Changes in an antibody Fv against the recombinase of Intestinibaculum porci

Target, the recombinase from Intestinibaculum porci (the chain shown may be one domain of it): MDKEYHLDRYFDFSQYSEDFFEEEGHQDILDDYKEYLEEFTLELEKSLKPKTIARHLFNVSFYLIDYCLFYSGDDLEGSLSLGNLDDFFGRWYQYKCMWSTPTSVKQTIAGLKKFYKVMLAHGHIDNEHYDDFIDTIKEYKDDWAIAMAEFNTPKDDFWW

Starting binder, an antibody Fv, heavy chain followed by light chain: VH: EVQLVESGGGLVQPGGSLRLSCAASGFTIFDYEMHWVRQAPGKGLEWVASINTNMGLTSYADSVKGRFTISADTSKNTAYLQMNSLRAEDTAVYYCAREDSNVNEDTDPDDSILYWGQGTLVTVSS VL: DIQMTQSPSSLSASVGDRVTITCRASQSIGNALAWYQQKPGKAPKLLIYSASNLESGVPSRFSGSRSGTDFTLTISSLQPEDFATYYCQQFYYDDATFGQGTKVEIK

Predicted starting complex, target first:
Amino acid sequence: MDKEYHLDRYFDFSQYSEDFFEEEGHQDILDDYKEYLEEFTLELEKSLKPKTIARHLFNVSFYLIDYCLFYSGDDLEGSLSLGNLDDFFGRWYQYKCMWSTPTSVKQTIAGLKKFYKVMLAHGHIDNEHYDDFIDTIKEYKDDWAIAMAEFNTPKDDFWW
Amino acid sequence: EVQLVESGGGLVQPGGSLRLSCAASGFTIFDYEMHWVRQAPGKGLEWVASINTNMGLTSYADSVKGRFTISADTSKNTAYLQMNSLRAEDTAVYYCAREDSNVNEDTDPDDSILYWGQGTLVTVSS
Amino acid sequence: DIQMTQSPSSLSASVGDRVTITCRASQSIGNALAWYQQKPGKAPKLLIYSASNLESGVPSRFSGSRSGTDFTLTISSLQPEDFATYYCQQFYYDDATFGQGTKVEIK
């Protein structure tokens, strides 16, 4: 008997239907991400309020699915790579997402830290992958925040 | 300096419509959840609506659902409240407010309303 | 809908008194509660966020606490500028509802 997914309470996963990915053939990876996001949701429900859960699901799914799967063609393990993280936060997110800001960078990092901690706890990644991810965040997060601020702050302040 | 300036209030007949504006400065409204809160003369505060432009989410009090629409124009850094089918009980001062969303990557947000506008009066009367 | 029941609706007190205002949530909201002060003709001012955290610039005579679904705002020694109306607000649910308010008046 199929259970009702908790993630559907906070996030419209149906936007990623098979028709959306038909030409790319990534359905198995997408199905895996849905299960990982369900595990993530169940853990968040233990301590977080609904709108915080929804924000994390939105931000984390945007990285994992819109970028890693759809643009980069990568699964969970590939999503942890420096290449994907730096290209997303340092370039792609700014250019492809009209609503991205220094605040949304920090919110997405917060969501990803929580998500990969759950993935480690559930055995989907190992300690080496998780530690490398945390080191990447520590080394690059300030650069990403500065880059996003420069992108979103045209030279209006300069002209006064 | 964070500043919120409401406008568009006034006198309107029952069944009429009015659009309130909240011009924001000192921050980008896309980054924060914006709220409308009203206060009828001599009464308490009543939450009306909220918008999270970043996530595309809106919420409404039951008393205004189906009649009011909250929106935002990030290019103008302005939030709006479109009020239709107005009733006498909608008479109030309407405040625009910014929710203070914590952006710490290690902790979750401590939501509250830190910044309020001065309010704009809406009077619904024959 | 979550209801925030605030009590008392009004109280009279003298300068120097300890004042306690309570707010009860109709269901669990964790620590997602803020307290506000409002003076006549002014917008509300944030005092306490996340149930117990004092907002910057707010005097230390203000404090907040939680026991289950019961939340308390305390003014340890009432000052002349503290005569105002106080509101609680929850941020746990999408409908960020307020309590009815407590008016603190000069005795």
């Amino acid at each position: 008997m199929d259970k009702e997914y908790h993630l559907d309470r906070y996030f419209d996963f149906s936007q990623y239907s098979e028709d959306f990915f038909e030409e790319e053939g990534h359905q198995d990876i997408l199905d895996d991400y849905k299960e990982y996001l369900e595990e993530f949701t169940l853990e968040l429900e233990k301590s977080l309020k609904p709108k915080t859960i929804a924000r994390h699901l939105f931000n984390v799914s945007f990285y994992l699915i819109d970028y890693c799967l759809f643009y980069s063609g990568d699964d969970l393990e590939g999503s942890l790579s420096l290449g994907n993280l730096d290209d997303f936060f340092g370039r792609w997110y700014q250019y492809k997402c009209m609503w991205s800001t220094p605040t949304s960078v920090k919110q997405t990092i917060a969501g990803l830290k929580k998500f990969y901690k759950v993935m480690l706890a559930h055995g989907h990644i190992d300690n080496e992958h998780y530690d490398d991810f945390i080191d990447t965040i520590k080394e690059y997060k300030d650069d990403w925040a500065i880059a996003m601020a420069e992108f979103n702050t045209p030279k209006d302040d300069f002209w006064w | 300096e964070v500043q919120l300036v409401e406008s568009g209030g006034g006198l309107v007949q029952p069944g009429g419509s009015l659009r309130l504006s909240c011009a924001a400065s000192g921050f980008t409204i896309f980054d924060y959840e914006m709220h409308w809160v009203r206060q009828a003369p001599g009464k308490g505060l009543e939450w009306v609506a909220s918008i999270n432009t970043n996530m595309g989410l809106t919420s409404y009090a039951d008393s205004v659902k189906g009649r009011f629409t909250i929106s935002a124009d990030t290019s103008k850094n302005t939030a709006y409240l479109q009020m239709n089918s107005l009733r006498a009980e909608d008479t109030a001062v309407y405040y625009c407010a910014r929710e203070d969303s914590n952006v710490n990557e290690d902790t979750d947000p401590d939501d509250s309303i830190l910044y309020w506008g001065q309010g704009t009066l809406v009077t619904v009367s024959s | 809908d979550i209801q925030m029941t605030q009590s008392p609706s009004s109280l009279s007190a003298s300068v120097g008194d300890r004042v306690t205002i309570t707010c009860r949530a109709s269901q669990s909201i964790g620590n997602a509660l803020a307290w506000y002060q409002q003076k006549p003709g002014k917008a509300p001012k944030l005092l306490i966020y996340s149930a117990s955290n004092l907002e910057s610039g707010v005097p230390s005579r203000f404090s907040g606490s939680r026991s289950g679904t019961d939340f308390t705002l305390t003014i340890s020694s009432l000052q002349p500028e503290d005569f105002a109306t106080y509101y609680c607000q929850q941020f746990y649910y999408d409908d960020a509802t307020f309590g009815q308010g407590t008016k603190v008046e000069i005795k």

Residues are numbered sequentially along each chain shown, not by an antibody numbering scheme. Structures and outcomes alike are computed: every shift in binding described here is a model's prediction, not something observed.

The modelled site combines helical segments of the target, around R9, P50 to N59 and T103 to K114, with loops that include K3, K49 and W99. It is rich in basic side chains, with lysines at 49, 51, 113 and 114 and arginine at 55, and it also offers aromatic surface at F58 and W99. In the starting model the heavy chain supplies most of the contacts. Its CDR-H3 is strongly acidic: E99, E105, D106, D108 and D111 all form salt bridges with target lysines. F30 in CDR-H1 packs against target W99 and T101, and M55 in CDR-H2 against target A54, R55 and F58. From the light chain, Y92 in CDR-L3 lies against target K49 and P50. Each mutant below is compared with the running best, which at first is this starting design.

1. The first mutant carries two heavy-chain changes, E33S in CDR-H1 and M55Q in CDR-H2. Together they are strongly disfavored by the calculation, and neither is kept. Beforehand, E33 forms a salt bridge with target K51, while M55 packs on target A54, R55 and F58. Afterwards the model settles on no reliable position for either new side chain. Serine has no charge to offer a lysine, and glutamine is more polar than methionine, so both losses plausibly matter; the pair does not show how much each contributes.

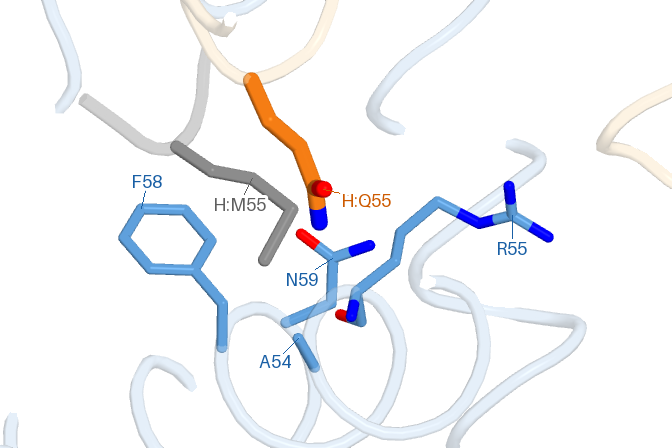
Close-up of heavy M55Q, with the old side chain in gray, the new one in orange and target residues A54, R55, F58 and N59 in blue. Dashes in these pictures mark polar contacts in a single prediction; some don't hold up in repeat predictions, and the text doesn't count them.

2. The next mutant has one change, T28S, at the start of CDR-H1 in the heavy chain. It is favored by the calculation and becomes the running best. T28 has no lasting contact with the target, and S28 makes only a slight one, with T101. The larger differences lie elsewhere: heavy F30 now also packs on target C97 and S100, and framework T74 reaches W99, whereas E105 no longer packs on I109 and D111 gives up its salt bridge with K51. The smaller serine may let the loop settle differently, but the contacts do not prove it.

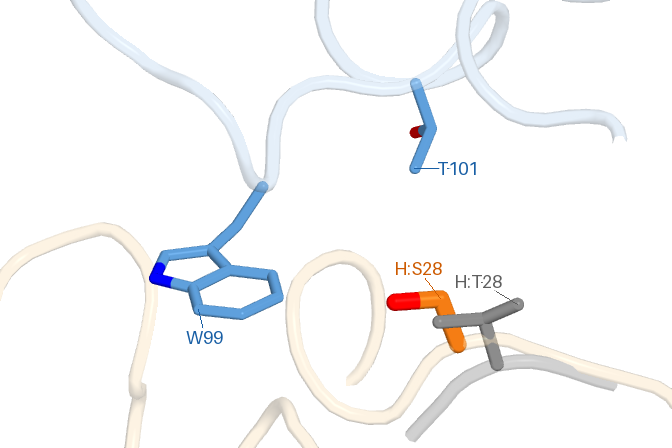
Close-up of heavy T28S, with target residues W99 and T101.

3. Two heavy-chain changes come together here, F30Y in CDR-H1 and D111N in CDR-H3. The modelled interface deteriorates badly, and the running best stands. Y30 still packs on target C97 and W99 but leaves S100. At 111, the aspartate's salt bridges with target K49 and R55 give way to a single hydrogen bond with K49, and heavy E99 also loses its salt bridge with K51. Asparagine is neutral, so the lost charge pairing is a likely part of the cause, though F30Y cannot be cleared.

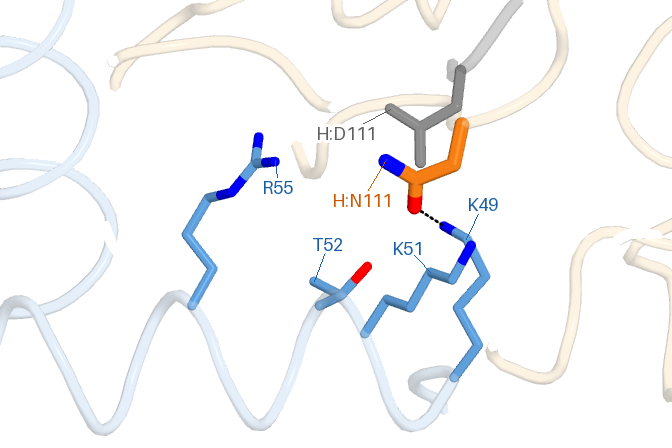
Close-up of heavy D111N, with target residues K49, K51, T52 and R55.

4. In the light chain, Y92L alters the CDR-L3 tyrosine that packs on target K49 and P50. The calculation strongly disfavors it, and Y92 stays. No dependable placement emerges for L92, so its contacts cannot be read. Since this is the only change, the loss belongs to position 92. Leucine is greasy but has neither an aromatic ring nor a hydroxyl, and one or both may be needed beside this lysine and proline.

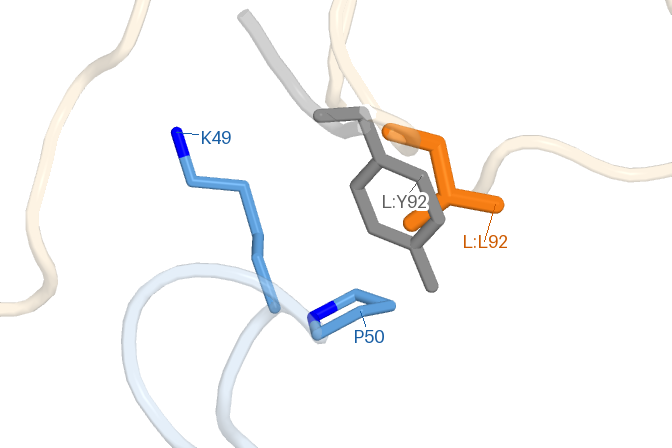
Close-up of light Y92L, with target residues K49 and P50.

5. D94N, two residues further along CDR-L3 of the light chain, swaps an acid for its neutral amide. This mutant too is strongly disfavored and is dropped. The contacts do not explain why: D94 has no lasting contact in the running best, whereas N94 packs on target E4 and hydrogen-bonds to it through its backbone. A gain in local contact thus accompanies a large predicted loss, a reminder that counting contacts is not enough.

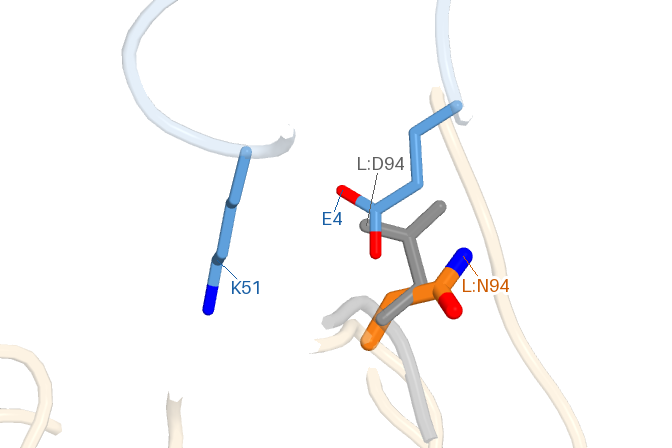
Close-up of light D94N, with target residues E4 and K51.

6. One change in each chain makes up this mutant: heavy N54A in CDR-H2 and light Y92F in CDR-L3. The pair is strongly disfavored by the calculation, and the running best is unchanged. N54 only grazes target F58, N59 and Q107, while Y92 packs on K49 and P50; neither replacement is placed with confidence. Phenylalanine keeps the ring and loses only the hydroxyl, while alanine removes a polar group. Either could be responsible, and the pair cannot separate them.

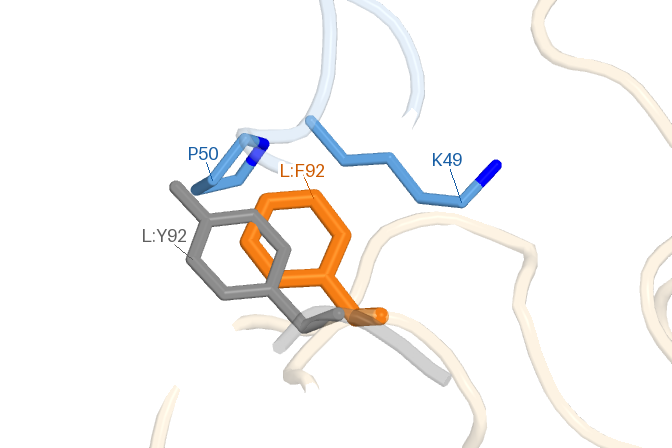
Close-up of light Y92F, with target residues K49 and P50.

7. Both changes, V103I and D106P, now fall in heavy CDR-H3. Again the modelled interface deteriorates severely, and neither is carried forward. V103 packs on target K106 and Q107, and D106 lies loosely near K113; the model gives no trustworthy position for I103 or P106. Isoleucine is a modest enlargement, whereas proline removes a negative charge and stiffens the backbone. That makes D106P the more drastic substitution, but not the proven culprit.

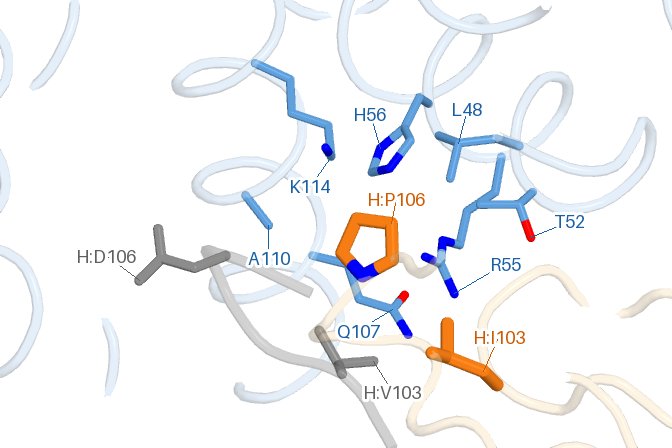
Close-up of heavy V103I and D106P, with target residues L48, T52, R55, H56, Q107, A110 and K114.

8. Heavy S101N in CDR-H3 is combined with light F91S in CDR-L3. The mutant is disfavored, plainly though less severely than the one before, and is not kept. N101 touches target R55 and Q107 lightly, where S101 touches only R55. S91 hydrogen-bonds to K49 through both side chain and backbone, where F91 made slight contact with K49 and K51. Heavy D31 and Y32 also gain contacts, with Q107 and T103. Nothing in this list accounts for the decline, and the two changes remain entangled.

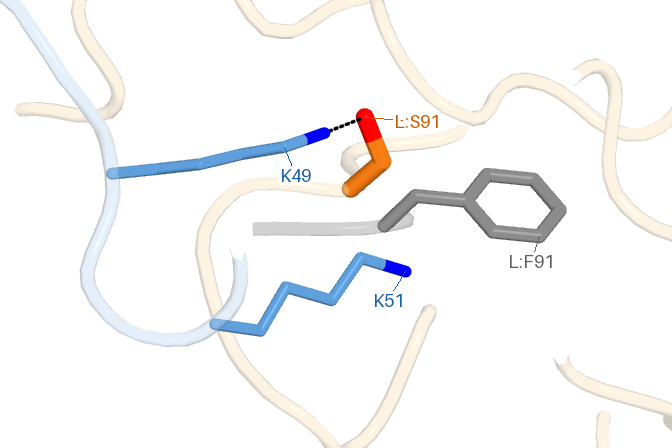
Close-up of light F91S, with target residues K49 and K51.

9. Light F91Q tests position 91 by itself. The calculation is indifferent: the mutant comes out level with the running best, so F91 is retained. Q91 keeps a faint contact with target K49 and loses the one with K51, while the backbone of heavy D110 gains a hydrogen bond to K49. The aromatic ring made little contact to begin with, which may be why a polar side chain costs nothing noticeable here.

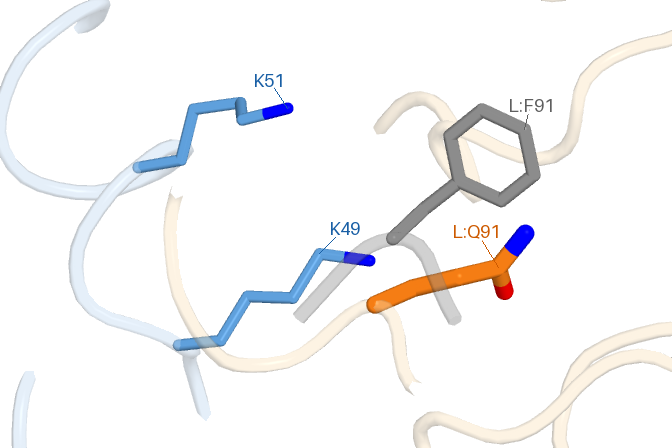
Close-up of light F91Q, with target residues K49 and K51.

10. Light Y92R returns to the CDR-L3 tyrosine and replaces it with a long, positively charged side chain. It is strongly disfavored by the calculation, and Y92 remains. The tyrosine's packing on target K49 and P50 has no readable successor, because R92 is not confidently positioned. Arginine beside a lysine brings like charges together, a probable handicap on top of the missing aromatic ring.

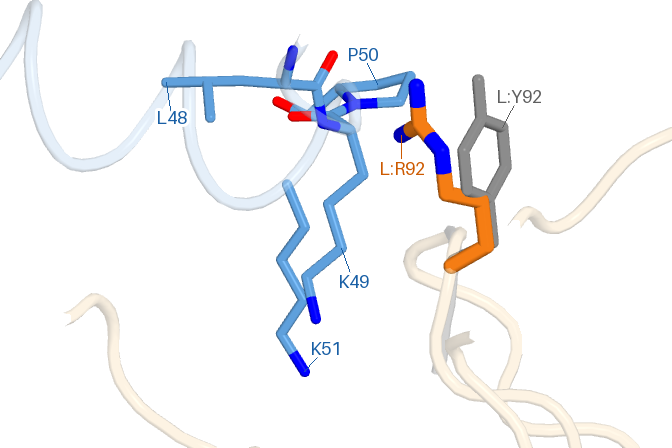
Close-up of light Y92R, the variant laid onto the earlier design's pose, with target residues L48, K49, P50 and K51.

11. Light A32R puts arginine into CDR-L1, where a small alanine lightly touches target K49. The predicted interface suffers a large loss, and the change is discarded. The model cannot place R32 reliably. A bulky, positive side chain where a small neutral one sits near a lysine may cause both crowding and repulsion.

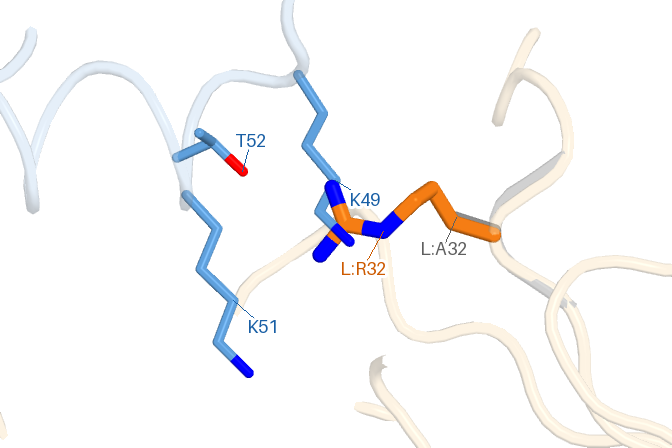
Close-up of light A32R, the variant laid onto the earlier design's pose, with target residues K49, K51 and T52.

12. Heavy D111T changes the CDR-H3 aspartate without any companion. It is strongly disfavored, and D111 is kept. The aspartate packs on target K49 and forms salt bridges with K49 and R55; T111 has no position the model trusts. Threonine is polar but uncharged, so it cannot replace those salt bridges. Here the predicted loss can be assigned to position 111 itself.

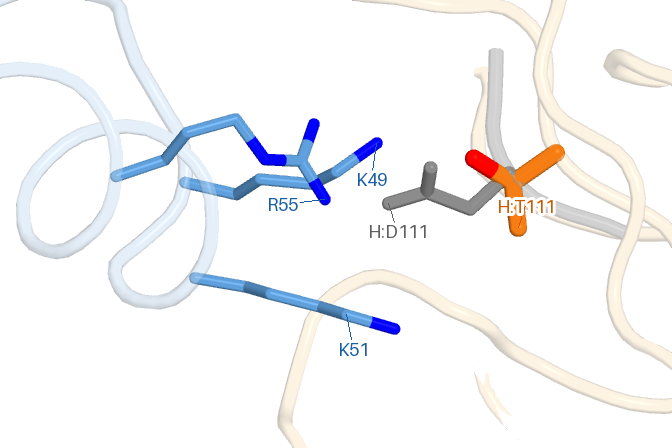
Close-up of heavy D111T, with target residues K49, K51 and R55.

13. Heavy N54K lengthens a CDR-H2 side chain and gives it a positive charge. The modelled interface improves, and the mutant becomes the running best, now carrying T28S and N54K. Where N54 only brushed target F58, N59 and Q107, K54 packs on F58 and hydrogen-bonds to Q107. Nearby, heavy D31 gains hydrogen bonds to S104 and, through its backbone, to Q107, while Y32 packs on T103. The extra length of lysine probably helps it reach these partners.

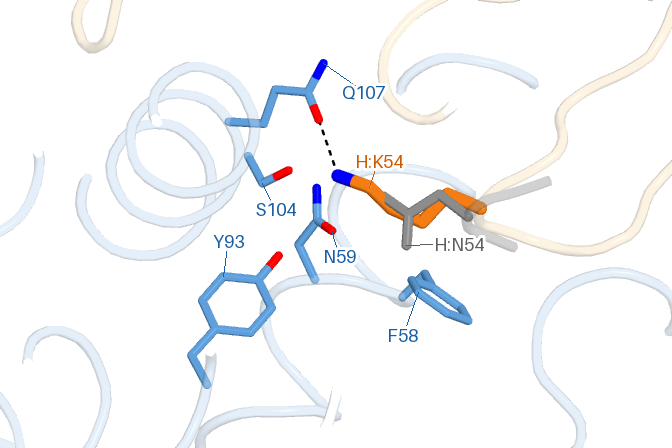
Close-up of heavy N54K, with target residues F58, N59, Y93, S104 and Q107.

14. Heavy D111M places a hydrophobic side chain at the same CDR-H3 position as before. The calculation strongly disfavors it, and the running best holds. M111 has no lasting contact with the target, so the packing on K49 and the salt bridges with K49 and R55 all disappear; heavy D106 also loses its salt bridge with K113. Methionine is uncharged, and its flexible, greasy chain evidently does not compensate in the model.

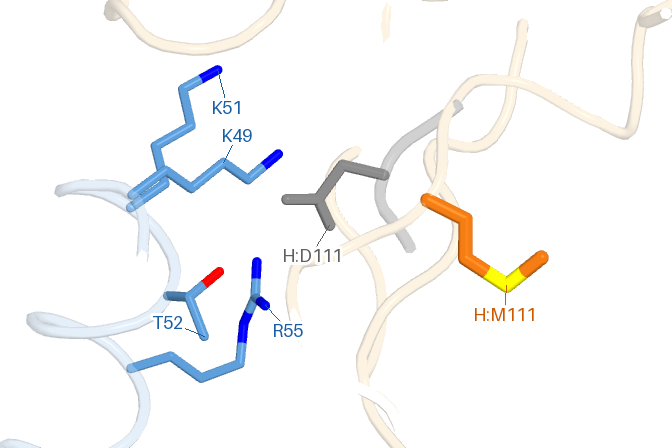
Close-up of heavy D111M, with target residues K49, K51, T52 and R55.

15. Heavy E105D keeps the negative charge in CDR-H3 but shortens the side chain. The mutant is strongly disfavored and is set aside. E105 packs on target I109, K113 and K141 and forms salt bridges with both lysines; D105 only skims A110 and K114. Heavy D108 gains a salt bridge with K49 and a hydrogen bond to T52, but Y32 loses T103 and D106 loses K113. The shorter reach of aspartate may explain the contacts lost at 105; whether they account for the whole decline is uncertain.

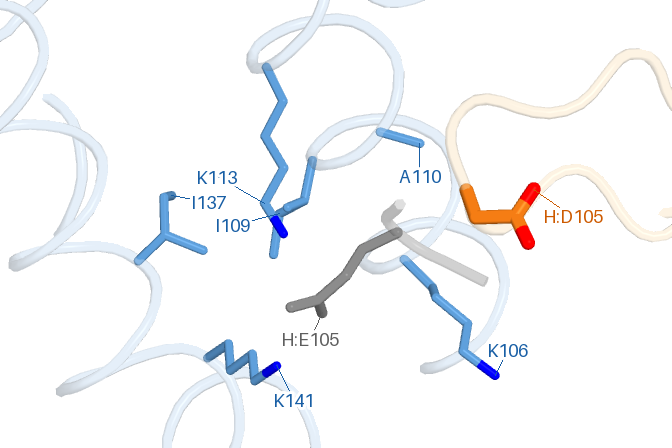
Close-up of heavy E105D, with target residues K106, I109, A110, K113, I137 and K141.

16. Two changes in heavy CDR-H3, S101W and E105Q, are made together. The pair is favored by the calculation, and both are carried forward. W101 packs on target R55 and Q107, where S101 barely met R55. Q105 has no lasting contact, so the salt bridges of E105 with K113 and K141 are gone, as are those of E33 with R55 and E99 with K51. In return, N104 hydrogen-bonds to K106, P109 packs on R55 and D31 packs on S104. The broad aromatic surface of tryptophan is a plausible source of the gain, but no mutant tests it alone.

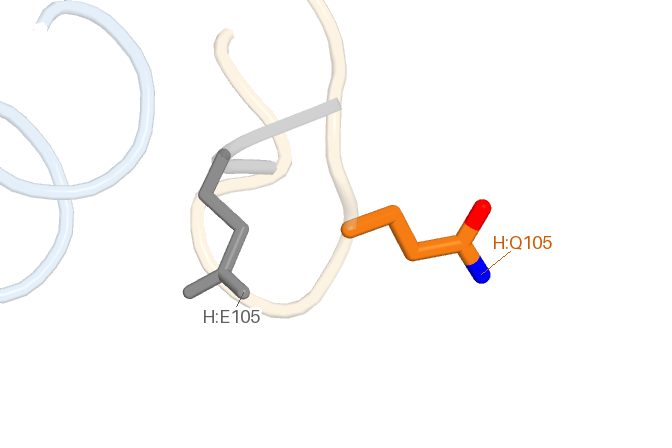
Close-up of heavy E105Q, the old binder laid onto the new pose, with no target residue close enough to be drawn.

The last mutant is the overall best. It differs from the starting design by T28S, N54K, S101W and E105Q, all in the heavy chain, and its predicted improvement over that design is large.

Final binder, heavy chain followed by light chain: VH: EVQLVESGGGLVQPGGSLRLSCAASGFSIFDYEMHWVRQAPGKGLEWVASINTKMGLTSYADSVKGRFTISADTSKNTAYLQMNSLRAEDTAVYYCAREDWNVNQDTDPDDSILYWGQGTLVTVSS VL: DIQMTQSPSSLSASVGDRVTITCRASQSIGNALAWYQQKPGKAPKLLIYSASNLESGVPSRFSGSRSGTDFTLTISSLQPEDFATYYCQQFYYDDATFGQGTKVEIK

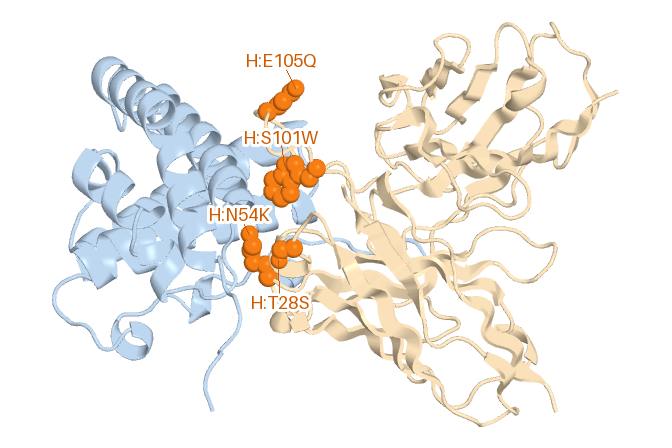
The whole final complex, with the target in pale blue, the binder in pale orange and the side chains that differ from the start as orange spheres.

What the predictions favor against this target is, first, an acid at heavy 111. Asparagine, threonine and methionine are all strongly disfavored there, the last two as single changes, and in the final model D111 forms salt bridges with target K49 and R55. Neighboring acids also meet basic residues, D106 at K113 and D108 at K114, but D108 is never varied and D106 only alongside V103.

Light 92 favors tyrosine. Leucine and arginine each fail alone in the calculation; phenylalanine fails only in company with N54A, so the value of the hydroxyl stays open. Light 94 favors aspartate over asparagine. In the final model D94 forms a salt bridge with target R9, although the contacts seen when it was tested do not explain the preference. Light 91 is more forgiving, since glutamine is neutral there.

On the heavy chain, position 54 favors a long side chain such as lysine, able to pack on target F58 and hydrogen-bond to Q107. Position 101 appears to suit a broad aromatic against R55 and Q107, and position 28 a small serine. At 105, aspartate is disfavored, yet glutamine is acceptable alongside W101, so an acid there is not indispensable. E33, M55 and F30 keep useful contacts in the final model, with K51, with the A54 to F58 surface and with W99, but they were varied only in pairs, and their separate worth is unresolved.

The clearest things to avoid are uncharged replacements at heavy 111 and arginine at light 32 or 92, close to target K49. Positive charge is not unwelcome everywhere, as K54 shows; what matters is which part of the target it faces.